A helical minibinder against a Eubacteriales homeodomain protein

The surface this binder covers is a long, helical stretch of a homeodomain phBC6A51-type domain-containing protein from Eubacteriales. Aliphatic and aromatic side chains fill its middle, with polar and charged ones toward either end. All structures and outcomes here are computed, and none has been tested by experiment.

The target sequence is: MEIEKIAGLTVKQSAFLMEYARTDNLSQACRVAGINRTTGYNYLKNDDFQYALEQMKTKIVNAAWTQLSSHLEVAVGKVIDILNDPKTSTNAKLRATELIFNYAARYADNRDILTRMERLEDSLNAK

The starting binder, 75 residues long, is: MSPAGREARAELKEFTESLIRHLDDLLAIARALLREARRNGGGDDDPDVQAARSLIAQIAAFRRENVRFYRRNFL

The two are predicted to dock like this:
Amino acid sequence: MEIEKIAGLTVKQSAFLMEYARTDNLSQACRVAGINRTTGYNYLKNDDFQYALEQMKTKIVNAAWTQLSSHLEVAVGKVIDILNDPKTSTNAKLRATELIFNYAARYADNRDILTRMERLEDSLNAK
Amino acid sequence: MSPAGREARAELKEFTESLIRHLDDLLAIARALLREARRNGGGDDDPDVQAARSLIAQIAAFRRENVRFYRRNFL
């Protein structure tokens, strides 16, 4: 996996940012980026870096939304196929529908990332 | 808003639209299953009828939540 350079950051800063955003693990992010823990810790205290971190978390969440949307589309299609199968019991069809619904419903917990990022942007711009 | 923030907002809008469409599909499926359970002779006490009614109510409520979220954030 290649580490992508993020605009305005060095390659090491970008690698640290990406790994920390993904894992929330300082030691791991420092290891992947090839920086010492003091440097990583100082990045986390920097307000501009915190802004970049929230942007990266939003990007990661957006990728997850795309993947979830694709999986949900396939799953719903399969339930429709099962609904049309007279050999599948009504109970089994209900269980399948309920599982897909519960999967979709759990997604809602991820929606507030955009709101948090917008609040951070507003706070930085208001100064 | 940053360019990354605008892109993320657009993707969330599109995902929410897609989610609402899929909830419409699931609601239609649950309603069809209620009809199937009743065709199989199920009365109000039948477990499949009760499960279908419960599922319809849950999907409809979650759909309403997502429509409100969509209106609040994108309209």

The binder lays two helices along this surface. Each design is made from, and compared with, the best one so far, which we call the baseline.

We begin with S2→Y, E36→N and I59→R, which together are predicted to destabilize the complex severely. In the baseline, S2 in the binder's opening loop hydrogen-bonds to target Q55 and E121. E36, on the first helix, hydrogen-bonds to target T90 and forms a salt bridge with K93, while I59, on the second, rests against target F101. The variant has no reliable pose. Losing an ion pair and putting a charge into nonpolar packing are both plausible causes.

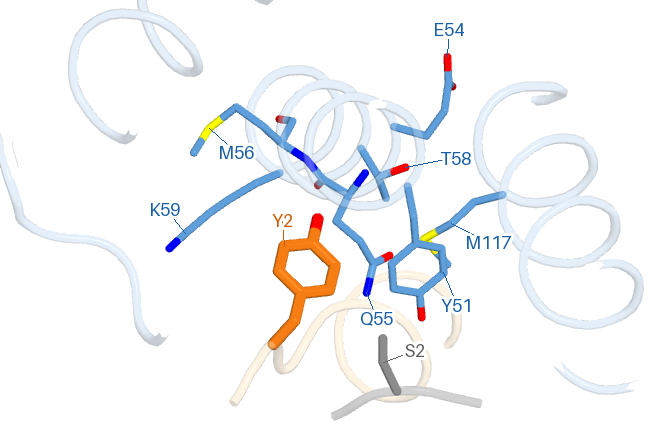
S2→Y, overlaid on the baseline pose near target Q55 and T58, with the old side chain gray, the new one orange and target residues blue. In every panel, a dashed line is a polar contact in that particular model; only those that persist from model to model count as bonds in the text.

Combining L33→E, L55→K and F62→M is also predicted to destabilize the complex greatly. On the first helix, L33 ordinarily contacts target L83, K93 and L94. On the second, L55 meets target T97, E98 and F101, and F62 meets F101, A105 and A108. No dependable arrangement emerges, perhaps because charged groups are costly to shield from water where the leucines sat.

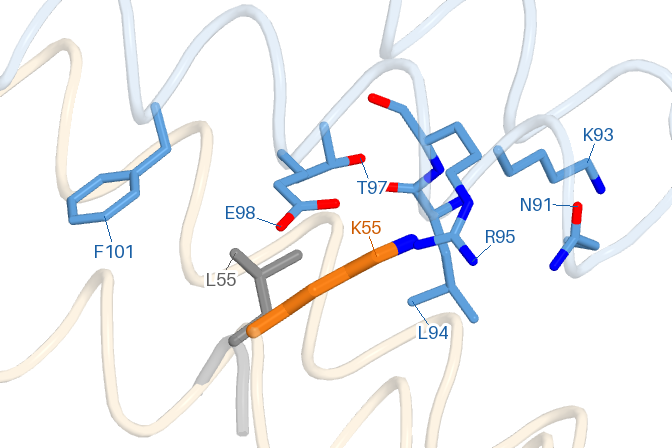
L55→K, overlaid on the baseline pose near target T97, E98 and F101.

With M1→I and L26→V, the prediction is again strong destabilization. M1, at the binder's tip, only grazes target E118 and E121, whereas L26 in the first helix nestles against target V76, I100 and F101. The variant cannot be placed with confidence. L26 is the likelier cause, since valine is shorter and less comfortable in a helix.

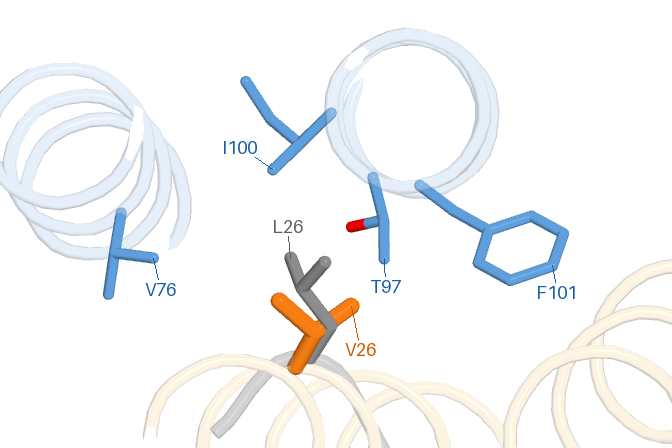
L26→V beside target V76, I100 and F101.

The pair E11→G and E36→N, both on the first helix, is predicted to destabilize the complex. E11 lay against target N62, which glycine hardly reaches. N36, shorter than glutamate and uncharged, keeps no consistent contact with target T90 or K93. Binder N40 also loses its hydrogen bond to T90, suggesting that this end of the interface loosens.

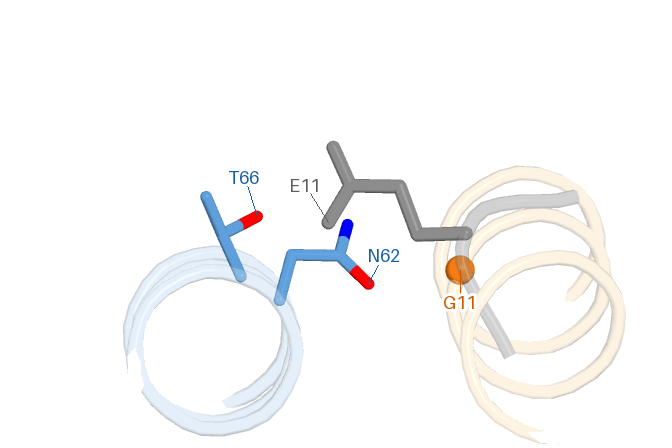
E11→G near target N62 and T66.

E11→Q with F62→L leaves predicted stability essentially unchanged. Glutamine lies against target N62 just as glutamate did, so the charge seems unnecessary. Leucine gives up target A108 but still covers F101 and A105, suggesting that a nonpolar side chain can serve here without a ring. The baseline stays.

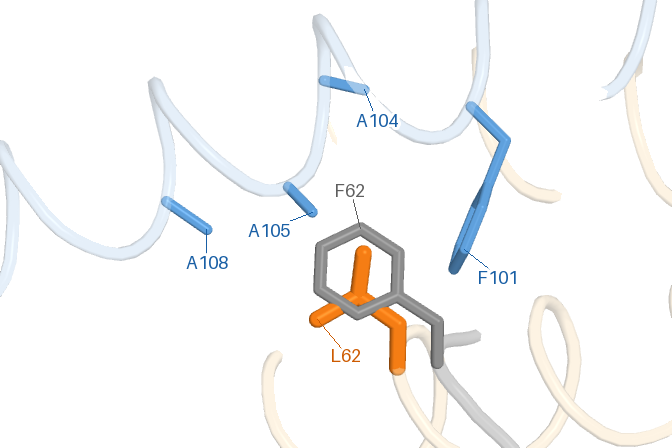
F62→L beside target F101, A105 and A108.

A8→R together with E11→G is predicted to stabilize the complex. Early in the first helix, A8 simply touched target T58. Arginine adds a hydrogen bond to it and reaches the acidic target residues E54, E118 and E121 to form salt bridges. G11 again makes little contact, while binder E7 gains a backbone hydrogen bond to target N62. Charge complementarity is an appealing explanation, though arginine is not tested alone. Both substitutions enter the baseline.

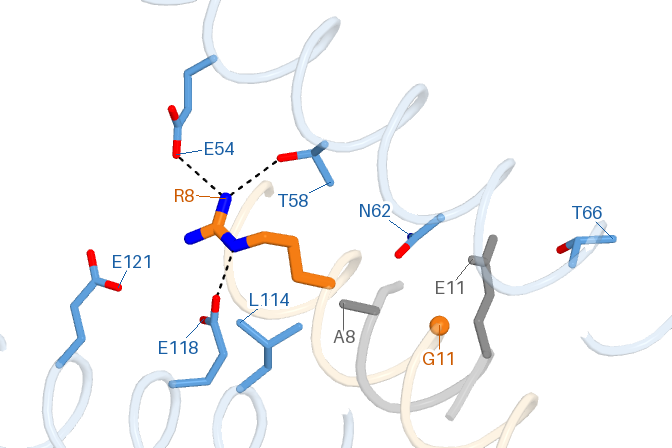
A8→R and E11→G near target E54, T58, N62, E118 and E121.

A large predicted destabilization follows M1→V, N40→T and N66→V. In the baseline, M1 touches target D122, N40 at the end of the first helix hydrogen-bonds to target T90, and N66 on the second hydrogen-bonds to target R111. Threonine has less reach than asparagine, and valine's side chain cannot hydrogen-bond, but without a trustworthy pose we cannot apportion the damage.

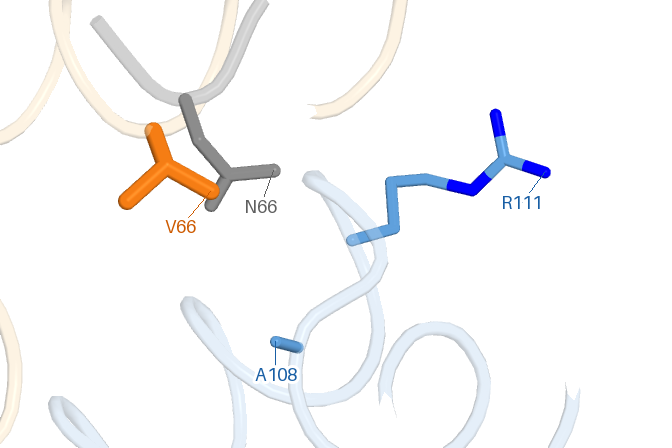
N66→V near target A108 and R111.

L33→N and D48→R are predicted to destabilize the complex sharply. L33 and the second helix's D48 share target L94, with D48 also against T90 and N91. The variant's placement is uncertain. Asparagine probably suits the leucine's nonpolar setting poorly, and a long, positive arginine may be unwelcome so near target K93.

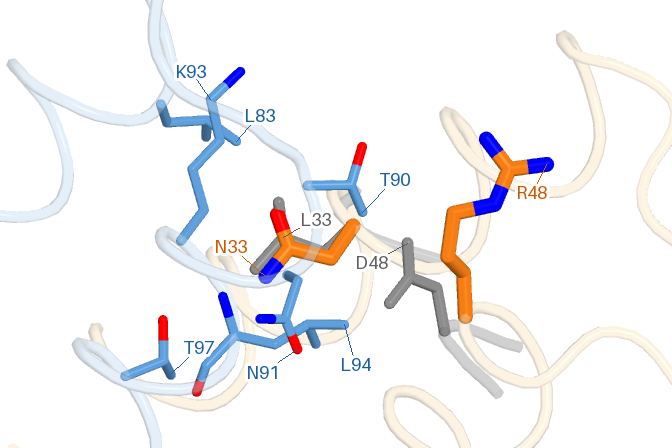
L33→N and D48→R, overlaid on the baseline pose near target L83, T90, K93 and L94.

Next come R8→N and T16→I in the first helix, with predicted destabilization. N8 touches target T58 and V61 but has none of arginine's salt bridges. I16 still meets target R111, without the hydrogen bond threonine supplied. Binder R9 picks up a salt bridge to target E118, apparently too little to offset these polar losses.

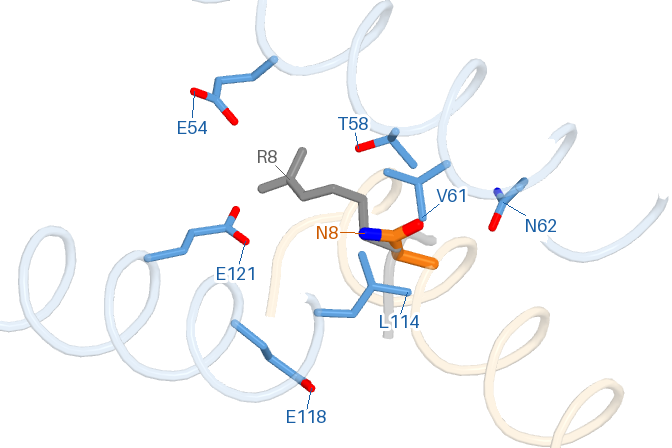
R8→N near target E54, T58, V61 and E118.

The first-helix trio L19→A, L33→V and A37→Y is predicted to destabilize the complex too. Alanine loses the contact L19 had with target A104, and V33 keeps target K93 and L94 but falls short of L83. Where A37 only brushed target T90, tyrosine lies against T90 and L94 and hydrogen-bonds to N91. These additions seem not to repay the shortened leucines.

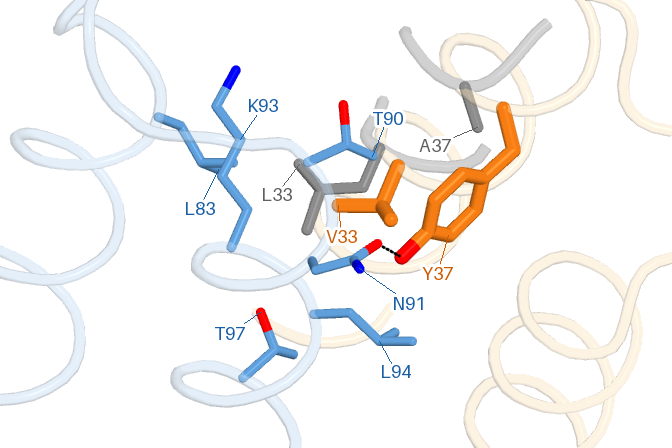
L33→V and A37→Y near target L83, T90, N91 and L94.

For L12→A with L55→D, the predicted destabilization is severe. L12, on the first helix, normally fits among target W65, R111, L114 and T115, and L55 lies over target T97 and E98. No convincing pose remains. Alanine would leave space unfilled, while aspartate would bring a negative charge beside E98.

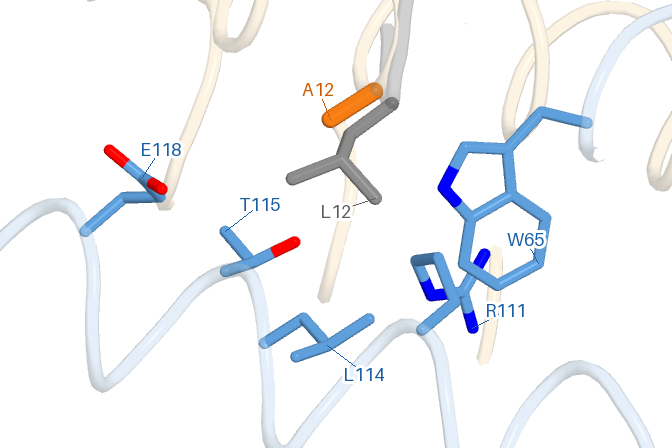
L12→A, overlaid on the baseline pose near target W65, R111 and L114.

R8→Q, H22→N and Q58→R make little difference to predicted stability. Q8 touches target T58 but forms no salt bridges. Midway along the first helix, N22 keeps histidine's contacts with target L72 and V76 and drops E73. On the second, R58 still lies against target F101 and adds a salt bridge to E98 and a hydrogen bond to N102. Gains there may balance losses at position 8. None is carried forward.

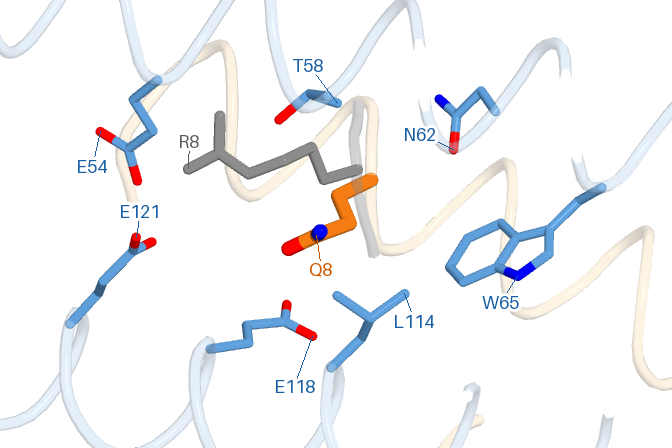
R8→Q near target E54, T58 and E118.

Predicted stability also holds about level with P3→K and F69→E. At the start of the first helix, proline had no lasting contact, and lysine just skims target Y51 and Q55. Late in the second helix, glutamate abandons the phenylalanine's contacts with target R111, D112 and T115, so that ring appears dispensable. We keep the baseline.

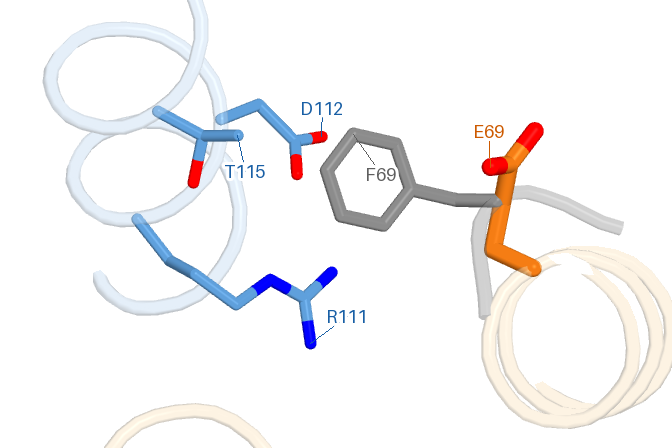
F69→E near target R111, D112 and T115.

H22→N paired with I29→V is predicted to stabilize the complex. N22 again stays against target L72 and V76 and leaves E73. Further along the first helix, valine retains target V79 and L83 but releases I80 and T97. Contacts are only lost, so they do not explain the gain. This design becomes the baseline.

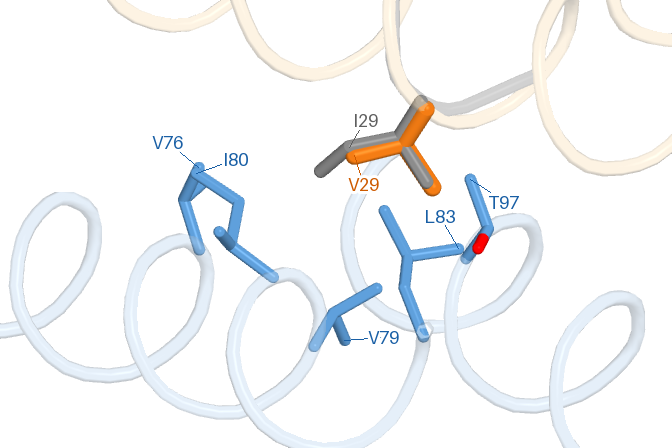
I29→V beside target V79, I80, L83 and T97.

From there, G5→S, R9→Q and L12→V, all early in the first helix, are predicted to stabilize the complex further. Serine loses glycine's faint touch on target E118. R9 sat close to the similarly charged target R119, and glutamine, which makes no lasting contact, may relieve that repulsion. V12 keeps target W65 and R111 while letting go of T115. Their individual shares are unknown, and all three join the baseline.

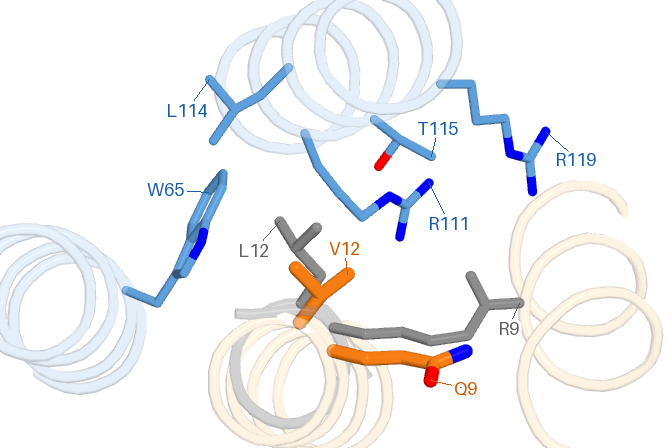
L12→V and R9→Q near target W65, R111 and R119.

E36→D, N66→L and F69→Q are predicted to destabilize the complex heavily. Aspartate keeps the charge but loses the bonds to target T90 and K93, merely brushing L83, and binder N40 again lets go of T90. L66 forfeits the hydrogen bond to target R111, and Q69 shifts from R111 to D112. Since replacing F69 was tolerated earlier, the lost polar bonds at positions 36 and 66 are the stronger suspects.

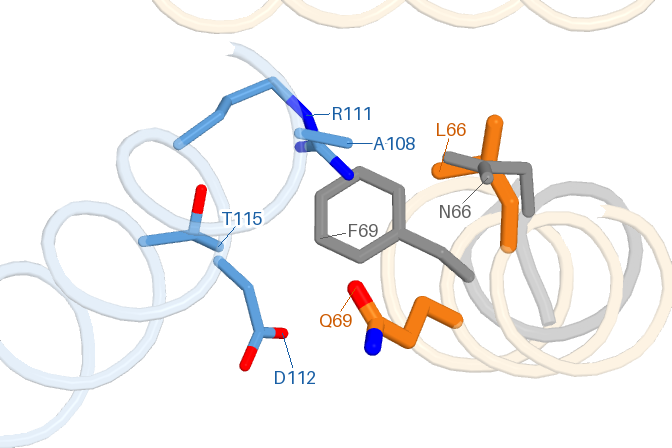
F69→Q and N66→L near target R111 and D112.

L19→W with D48→Q brings a large predicted destabilization. In the baseline, L19 faces target A104, and D48 sits against target T90, N91 and L94. The variant has no credible pose. Tryptophan may be too bulky for the space, and glutamine changes both length and charge at position 48.

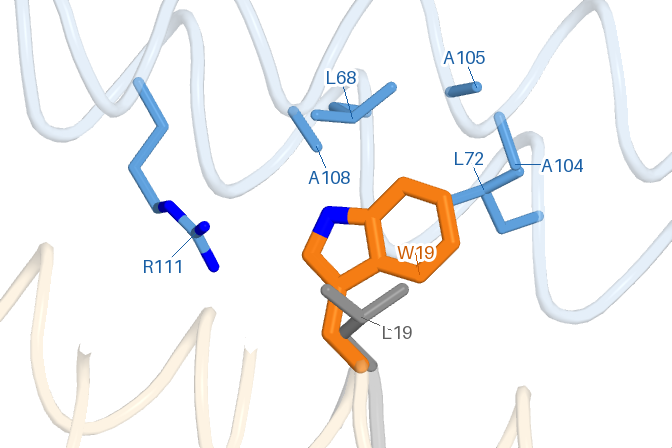
L19→W near target L68, L72 and A104.

The best design overall therefore carries G5→S, A8→R, R9→Q, E11→G, L12→V, H22→N and I29→V. Its interface is modelled with confidence, and the complex is predicted to be far more stable than at the start.

Its sequence is: MSPASRERQAGVKEFTESLIRNLDDLLAVARALLREARRNGGGDDDPDVQAARSLIAQIAAFRRENVRFYRRNFL

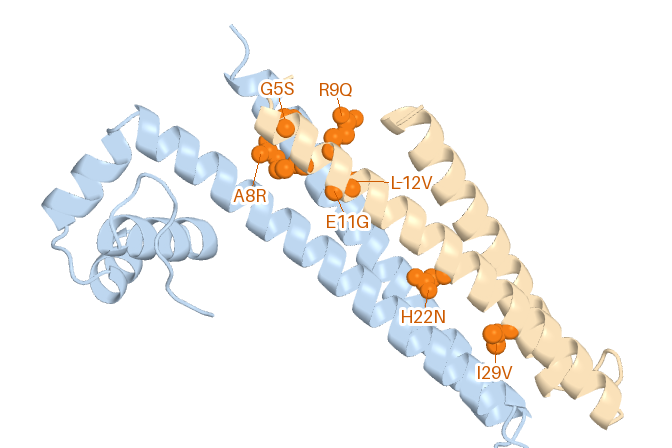
The final complex, with the target pale blue, the binder pale orange and side chains that differ from the start as orange spheres.

What does this target want? Because substitutions come in groups, the lessons for single positions are inferences. The predictions favor a nonpolar middle, with binder L19 against target A104, L26 against V76, I100 and F101, L33 against L83 and L94, and L55 against T97 and E98. Binder I59 and F62 also cover target F101, and the unvaried F15 lies against target W65 and Y107. Valine is accommodated at binder positions 12 and 29, asparagine at 22, and leucine at 62.

Around that middle, the predictions favor polar side chains of suitable length and charge. At one end, binder E36 reaches target T90 and K93, with N40 and D48 alongside. At the other, binder T16 and N66 hydrogen-bond to target R111. Arginine at position 8 suits target E54 and E118, though its loss may be offset elsewhere, and a neutral residue at 9 avoids repelling target R119. Positions 11 and 69 look permissive. The changes to avoid, on these predictions, are putting charge at 33, 55 or 59, resizing the leucines at 19, 26 and 33, and shortening the glutamate at 36.